# Side-chain replacements in a minibinder against a mosquito phosphatase-domain protein

The target is a phosphotyrosine protein phosphatase I domain-containing protein from Culicidae.

Target sequence: MKVLFVCIGNSCRSPMAESVLKSMASEHGLTDWYVDSAALREWNVGRGPEERALAVLAEHGLTSDHVGRLIRADDFRQFDYVFGMDESNVADLLHRAPVDGRAKIELLGNYRGKELDRIIIDPYFEHGIHGFRRCFDQIMICCANFIKTHGRTGQ

Starting binder sequence: QREFTPKERANLEELAEKFKAYLRRNGSSSATEEEIDDFLKRLYPMFEGVDRAYVRREFLERLRQ

Structure prediction before any mutation:
């Protein structure tokens, strides 16, 4: 299983999702899973995740050594899933996807629980850490449900 | 003081529009000076080598548009 998380800057939501799914996959013995993240804009290319994202990850015993990068056309050929965080991300991804792309492009929030919002709102412009904690909680639930759907049975 | 590259200029414009969209979603007519300065700390690294006072002035100009 190859999973790519995408957000506009690859500094906040997508590196958090990458770290969460990597940790969960490891805990479930899914050693053949490959998880990465990428950006729709070059704003943070070559930089690590935003400090508030790292702080929230650390609150849960997680880290990230991800270096921000742009999404590439070949990502749509190599990954099984390419997840957007909001509808703007998914629209942009669908526009960029090459004709011969094979990745399933959808919202990460499609794997939410029954009572959670499908959209993981960009916390970047918010003051403070609260928006990052909310995104993390949404990401945790979505990643857990994704593993329940695709894990242990040959994935 | 070096000028913005075309890419830096386009990025500043997009970020200002997104900041305004954020304010509108939260029912705010404007951001406080503290909120603006907090955001600018994250913005300055995207404009390496440009005077911070110039970056701030250009950002505020675009918020008023």
């Amino acid at each position: 299983m190859k999973v790519l998380f995408v957000c506009i800057g690859n500094s906040c939501r997508s590196p958090m999702a990458e770290s969460v799914l990597k940790s969960m996959a490891s805990e479930h013995g899914l050693t053949d899973w490959y998880v990465d993240s990428a950006a729709l804009r070059e704003w943070n290319v070559g930089r690590g995740p935003e400090e508030r994202a790292l702080a929230v990850l650390a609150e849960h015993g997680l880290t990230s050594d991800h270096v921000g990068r742009l999404i590439r056309a070949d990502d749509f050929r190599q990954f099984d899933y390419v997840f957007g965080m909001d509808e703007s991300n998914v629209a942009d991804l669908l526009h960029r996807a090459p004709v011969d792309g094979r990745a399933k492009i959808e919202l990460l929030g499609n794997y939410r629980g029954k009572e959670l919002d499908r959209i993981i709102i960009d916390p970047y412009f918010e003051h403070g850490i609260h928006g990052f904690r909310r995104c993390f909680d949404q990401i945790m639930i979505c990643c857990a449900n994704f593993i329940k759907t695709h894990g242990r049975t040959g994935q | 003081q070096r000028e913005f590259t075309p890419k830096e200029r386009a990025n500043l414009e997009e970020l200002a529009e997104k900041f305004k969209a954020y304010l509108r979603r939260n029912g705010s007519s404007s951001a406080t000076e503290e909120e603006i300065d907090d955001f600018l700390k994250r913005l300055y690294p995207m404009f390496e080598g440009v005077d911070r006072a110039y970056v701030r002035r250009e950002f505020l100009e675009r918020l008023r548009q």

All structures and outcomes here are computed, and none is measured in a laboratory.

## 1. Asn11Ser

What happens when Asn11, in the binder's first helix, becomes a smaller serine?

Prediction: The replacement is predicted to be harmless, and the parent, meaning the best design so far, remains the starting sequence. Asn11 hydrogen-bonds to the target's Glu42 and Trp43 and rests against Trp43. Serine keeps the Trp43 interactions but loses the Glu42 bond, while binder Lys18 slips off Trp43. The bond to Glu42 therefore seems dispensable.

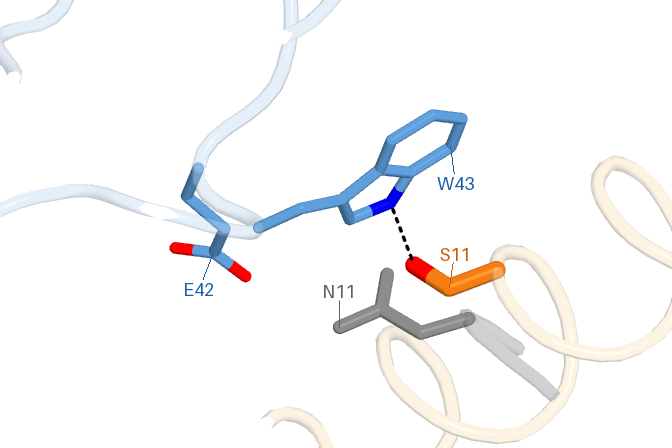
Asn11Ser, with the old side chain in gray, the new one in orange, and target Glu42 and Trp43 in blue. Here and below, any dashes link polar atoms that lie close in one sampled model; a bond that most other predictions lack is treated as absent in the text.

## 2. Lys7His

How does the binder fare with histidine in place of Lys7 in the first helix?

Prediction: It ranks about level with the parent, so Lys7 stays. Lysine lies against target Glu42, and histidine keeps that contact while adding a hydrogen bond. The new bond may simply offset the loss of a full positive charge beside an acidic residue.

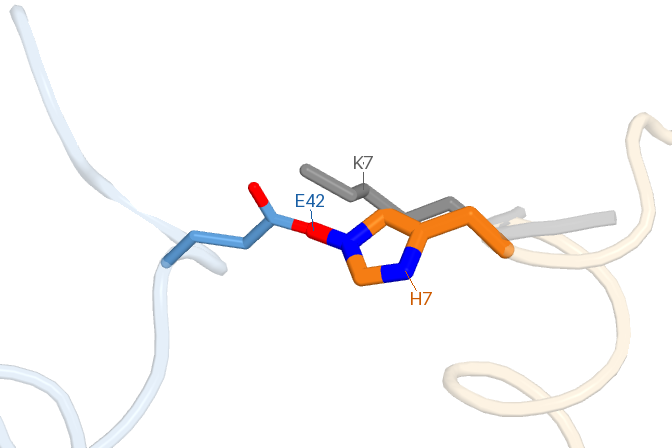
Lys7His beside target Glu42.

## 3. Asp38Glu

Does it matter if Asp38, in the binder's second helix, is lengthened to glutamate?

Prediction: Modelled binding is essentially unchanged, and the parent keeps Asp38. Aspartate touches target His127 and hydrogen-bonds to it, whereas glutamate only touches it. This suggests that the hydrogen bond contributes little.

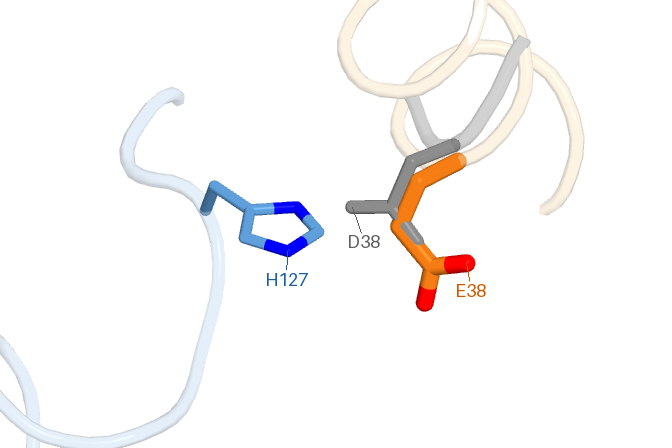
Asp38Glu beside target His127.

## 4. Asn11Leu

What follows from replacing binder Asn11 with leucine, which is similar in size but nonpolar?

Prediction: The design underperforms in silico and is set aside. Leucine's side chain cannot form the hydrogen bonds that asparagine makes to target Glu42 and Trp43. That is a plausible cause, but the modelled placement is too uncertain to say what leucine touches.

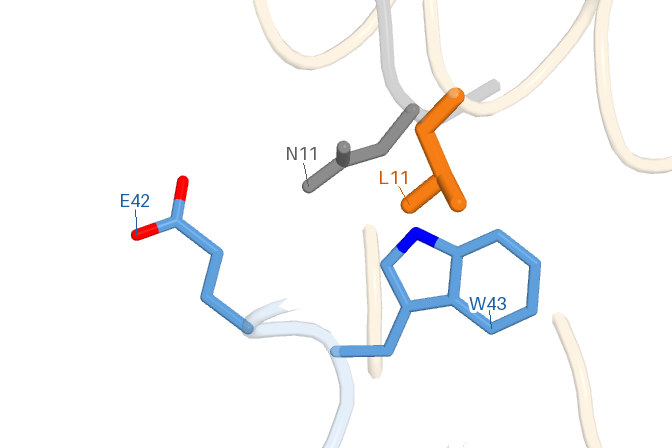
Asn11Leu with target Glu42 and Trp43.

## 5. Phe19Tyr

Tyrosine adds a hydroxyl to the ring of Phe19, in the binder's first helix. What is the effect?

Prediction: The replacement is predicted to improve binding, and this design becomes the parent. Either ring sits against target Phe125, so the contacts do not explain the gain. In general, tyrosine preserves aromatic packing while offering a polar group at the ring's tip.

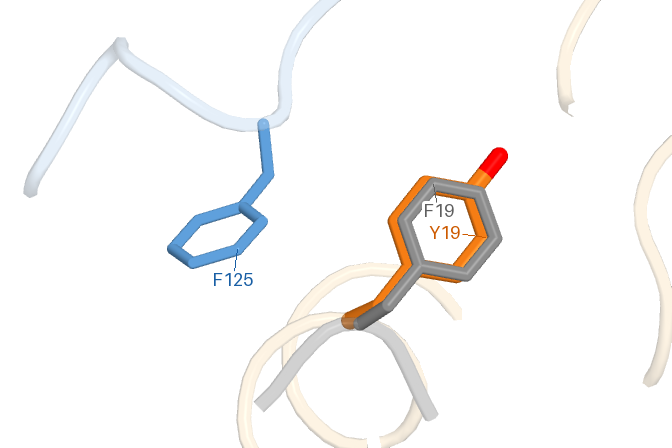
Phe19Tyr next to target Phe125.

## 6. Met46Ile

How does isoleucine compare with Met46 in the binder's second helix?

Prediction: Isoleucine outperforms methionine in silico and is carried forward. Each leans on target Trp43, and with isoleucine present, the backbone of binder Arg42 gains a hydrogen bond to target Tyr124. A branched, less flexible side chain may seat this stretch of helix more snugly against the target's aromatic residues.

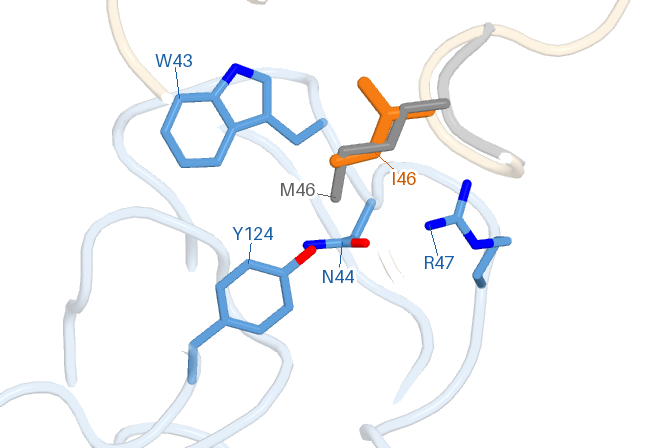
Met46Ile among target Trp43, Asn44, Arg47 and Tyr124.

## 7. Ser28Arg

What does arginine do in place of Ser28, in a loop of the binder?

Prediction: The design ranks better, and Arg28 joins the parent. Neither serine nor arginine makes lasting contact with the target, so no direct interaction accounts for the result. An effect on loop shape or overall charge is possible, but remains conjecture.

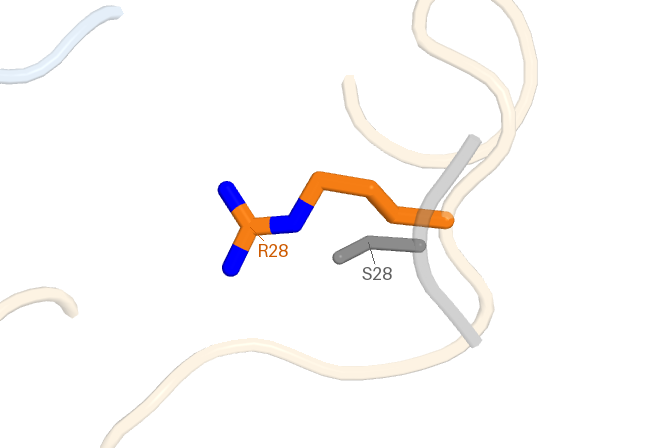
Ser28Arg, with no target residue near enough to be drawn.

## 8. Glu14Gln

Glutamine has the shape of glutamate without its charge. What happens when it replaces Glu14 in the binder's first helix?

Prediction: It is predicted to impair binding severely, and Glu14 stays. Glutamate forms a salt bridge with target Arg41 and lies against Trp43. Glutamine trades these for a hydrogen bond to Trp43, while binder Asn11 loses its own bond to that residue. The missing charge pair is the likely cause, perhaps compounded by the disturbance at Asn11.

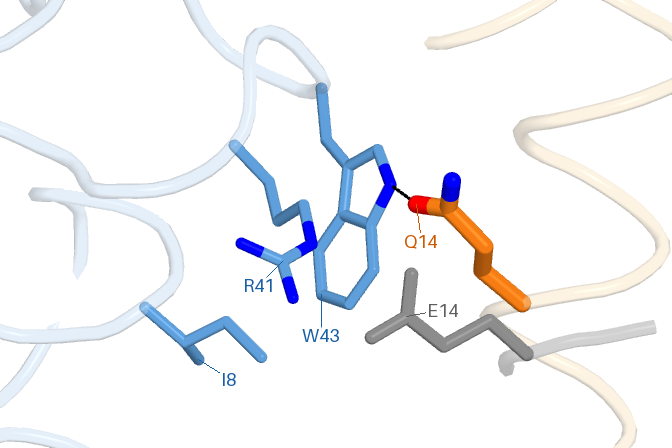
Glu14Gln with target Ile8, Arg41 and Trp43.

## 9. Asn11Tyr

How does the design respond to tyrosine at binder position 11?

Prediction: It ranks far worse than the parent and is dropped. Tyrosine still touches target Trp43, but asparagine's hydrogen bonds to Glu42 and Trp43 are gone. The backbone bond from binder Arg42 to target Tyr124 also disappears, suggesting that the bulky ring shifts how the binder sits.

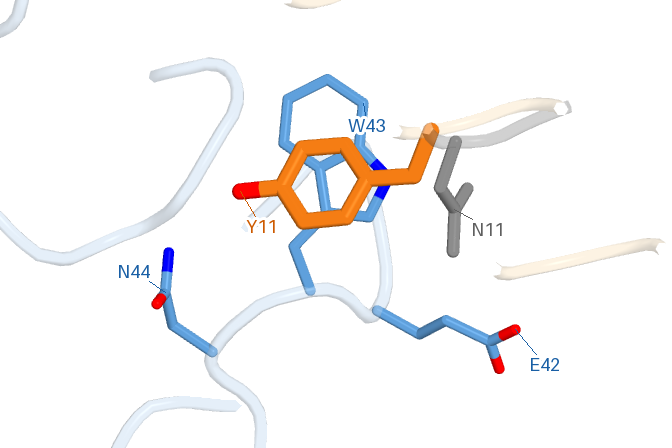
Asn11Tyr near target Glu42, Trp43 and Asn44.

## 10. Asn11Phe

What about phenylalanine, a ring with no hydroxyl, in place of binder Asn11?

Prediction: This too is predicted to be very harmful, so Asn11 remains. The ring meets target Trp43 without hydrogen-bonding to it or to Glu42, and binder Arg42 again loses its backbone bond to target Tyr124. Aromatic contact with Trp43 appears to be a poor substitute for a compact polar group.

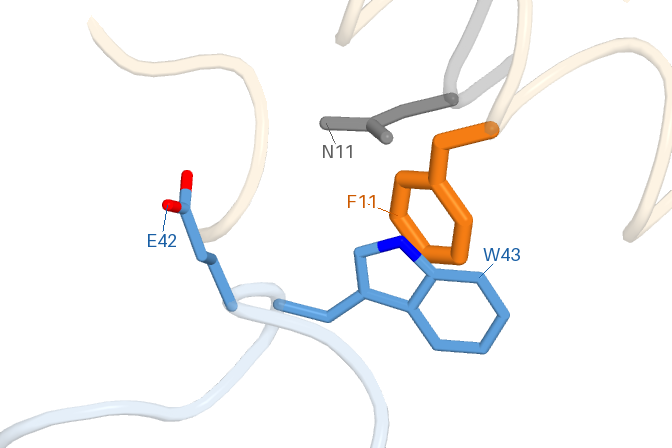
Asn11Phe near target Glu42 and Trp43.

## 11. Lys18His

What changes if Lys18, in the binder's first helix, becomes histidine?

Prediction: The ranking hardly moves, and the parent keeps lysine. Lys18 stretches along target Ile8, Trp43 and Phe125, while the shorter histidine reaches only Ile8 and Phe125. Contact with Trp43 from this position seems optional, as its loss with Asn11Ser also suggests.

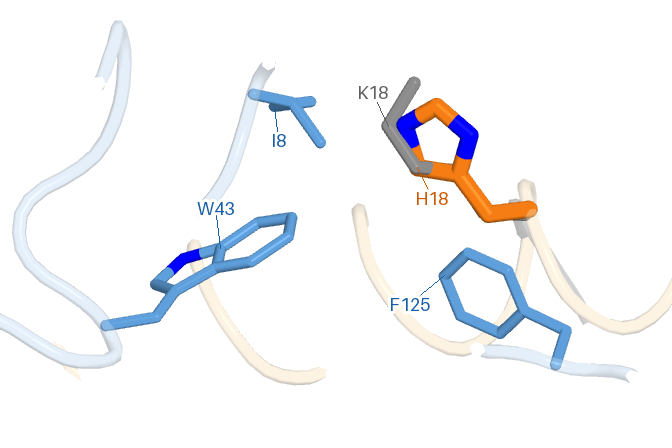
Lys18His among target Ile8, Trp43 and Phe125.

## 12. Pro45Arg

What is the result of exchanging Pro45, in the binder's second helix, for arginine?

Prediction: The exchange is predicted to be neutral and is not adopted. Proline only grazes target Arg47. Arginine makes a backbone hydrogen bond to it, but also brings like charges together. Meanwhile binder Arg42 leaves target Glu50 and Arg52, giving up its salt bridge, and bonds to the backbone of target Tyr124 and Glu126. These gains and losses may cancel.

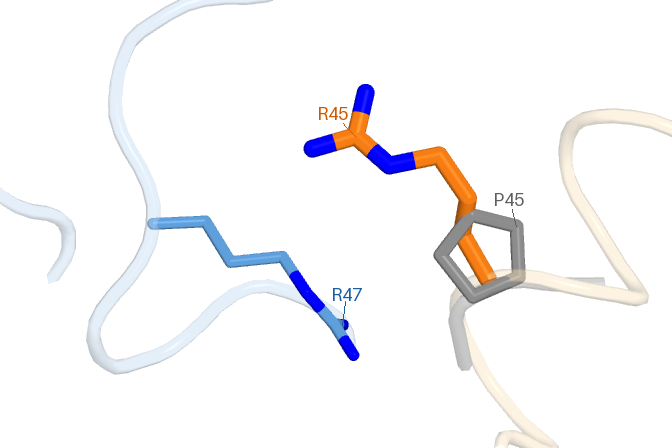
Pro45Arg beside target Arg47.

## 13. Arg42Trp

How does tryptophan fare in place of Arg42 in the binder's second helix?

Prediction: It is predicted to impair binding, so Arg42 is retained. Arginine lies against target Glu50, Arg52 and Tyr124, with a salt bridge to Glu50 and a backbone hydrogen bond to Tyr124. Tryptophan keeps only the packing against Glu50 and Tyr124. Removing a positive charge from beside Arg52 apparently does not make up for the lost interactions.

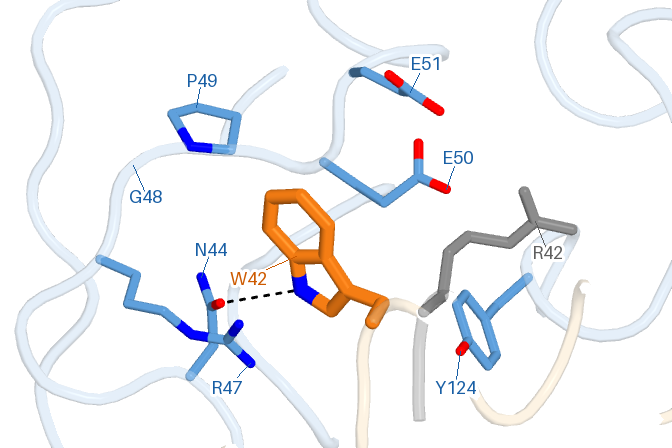
Arg42Trp with nearby target residues, including Arg47, Glu50 and Tyr124.

## 14. Glu14Pro

What happens with proline at binder position 14?

Prediction: The design underperforms by a wide margin in silico and is discarded. Proline touches target Arg41 and Trp43 but cannot reproduce glutamate's salt bridge to Arg41. It may also distort the helix, although the glutamine result suggests that losing the charge is costly enough.

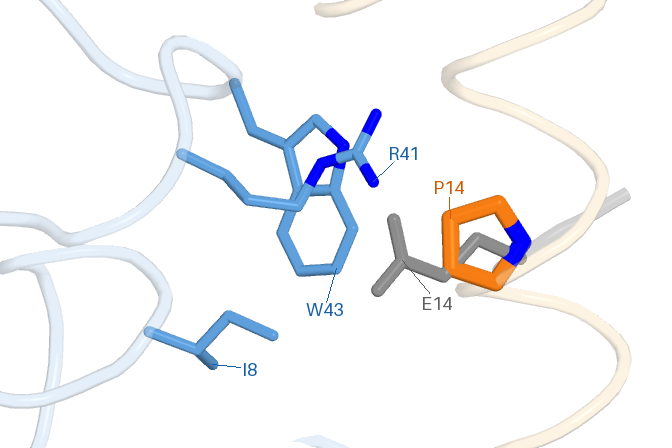
Glu14Pro with target Ile8, Arg41 and Trp43.

## 15. Arg42Ala

What is the effect of shortening binder Arg42 to alanine?

Prediction: Predicted binding falls sharply, and the parent stands. Alanine keeps the backbone hydrogen bond and contact with target Tyr124 but reaches neither Glu50 nor Arg52. Tryptophan also lacks the salt bridge yet costs less, so both the reach and the polar tip of arginine probably matter.

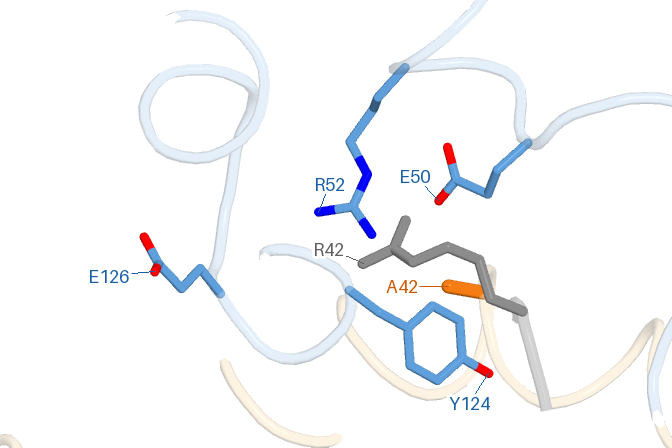
Arg42Ala with target Glu50, Arg52, Tyr124 and Glu126.

## 16. Glu14Asn

How does asparagine, a short amide, compare with binder Glu14?

Prediction: It ranks far worse, and glutamate stays. The model gives no reliable placement, so the new contacts are unknown. Still, asparagine, glutamine and proline all lack a negative charge to pair with target Arg41, which points to that salt bridge as their common loss.

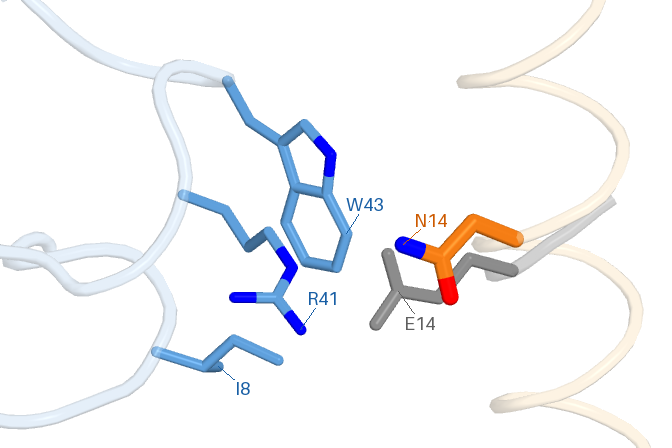
Glu14Asn with target Ile8, Arg41 and Trp43.

## 17. Asn11Asp

What follows when binder Asn11 becomes its acidic counterpart, aspartate?

Prediction: The replacement is predicted to be harmless but brings no gain, so it is not kept. Like serine, aspartate holds the hydrogen bond and packing with target Trp43 and loses the Glu42 bond, while binder Lys18 parts from Trp43. Taken with leucine, tyrosine and phenylalanine, this suggests that position 11 needs a small polar side chain able to bond to Trp43.

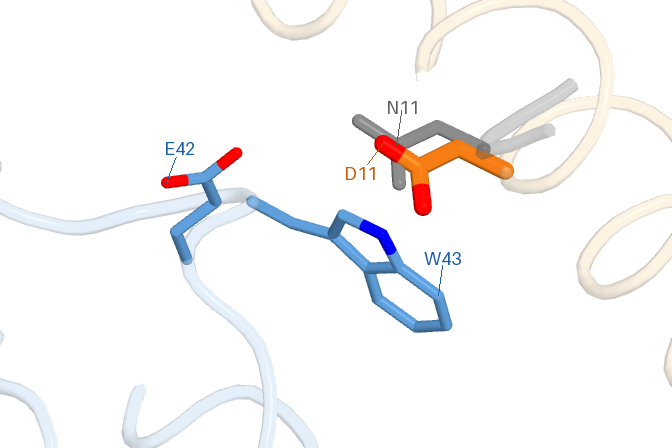
Asn11Asp near target Glu42 and Trp43.

## 18. Tyr22Ser

What happens when Tyr22, in the binder's first helix, becomes serine?

Prediction: The change is predicted to be helpful, and the design becomes the parent. Tyrosine rests on target Phe125 and Glu126, whereas serine stays against Phe125 and hydrogen-bonds to its backbone. Target His127 also changes partners, leaving binder Asp38 and meeting binder Glu35. The smaller side chain may let this target loop settle more closely against the binder.

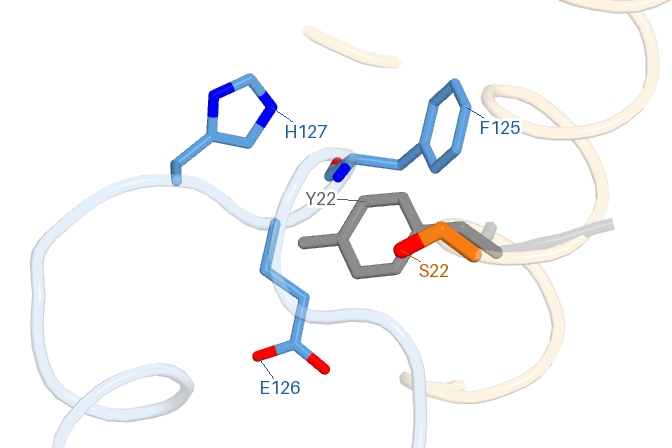
Tyr22Ser beside target Phe125, Glu126 and His127.

## 19. Pro45Lys

How does the design respond to lysine in place of binder Pro45?

Prediction: It performs about as well as the parent in silico, and Pro45 stays. Lysine turns a glancing contact with target Arg47 into a backbone hydrogen bond. Binder Arg42 loses its salt bridge to target Glu50 and its own backbone's bond to Tyr124, bonding instead to the target backbone at Tyr124 and Glu126. As with Pro45Arg, the new bonds seem to compensate.

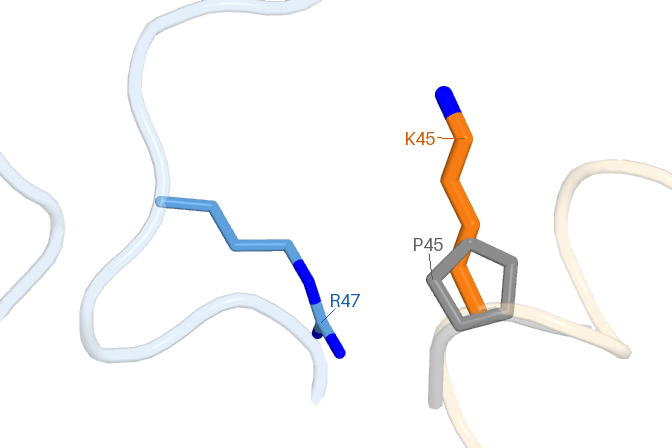
Pro45Lys beside target Arg47.

## What this target wants from a binder

The best design overall is design 18, which carries Phe19Tyr + Tyr22Ser + Ser28Arg + Met46Ile. It ranks far better than the start, and its interface is predicted with confidence.

Final binder sequence: QREFTPKERANLEELAEKYKASLRRNGRSSATEEEIDDFLKRLYPIFEGVDRAYVRREFLERLRQ

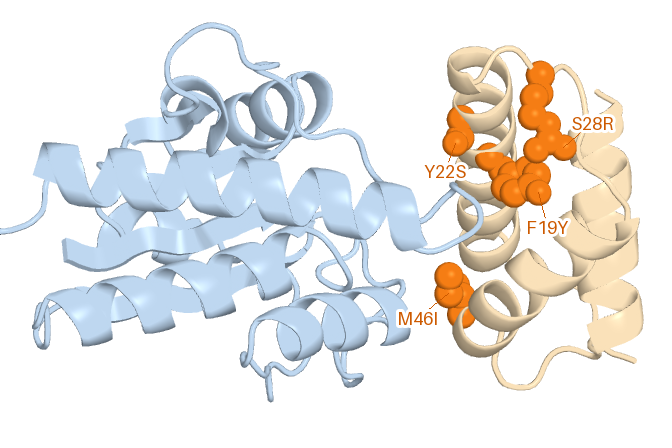
The whole final complex, with the target in pale blue, the binder in pale orange, and side chains that differ from the start as orange spheres.

The predictions favor a binder that covers the target's aromatic loop residues, Trp43, Tyr124 and Phe125, and places polar partners around them. Near Trp43, they favor glutamate at binder position 14 to pair with target Arg41, a small hydrogen-bonding residue at 11 (asparagine, serine or aspartate), and isoleucine over methionine at 46. At binder position 42 they favor arginine, which can reach either target Glu50 or the backbone around Tyr124.

Near target Phe125, serine is preferred to tyrosine at binder position 22, and tyrosine to phenylalanine at 19. In the final model, Tyr19 touches and hydrogen-bonds to target His127. Binder Leu15 and Phe39 also cover the aromatic residues, though neither is varied here. Arginine is favored at binder position 28 despite having no steady contact, and positions 7, 18, 38 and 45 tolerate the replacements tried.

The predictions argue against leucine or an aromatic ring at binder position 11, an uncharged residue at 14, and tryptophan or especially alanine at 42.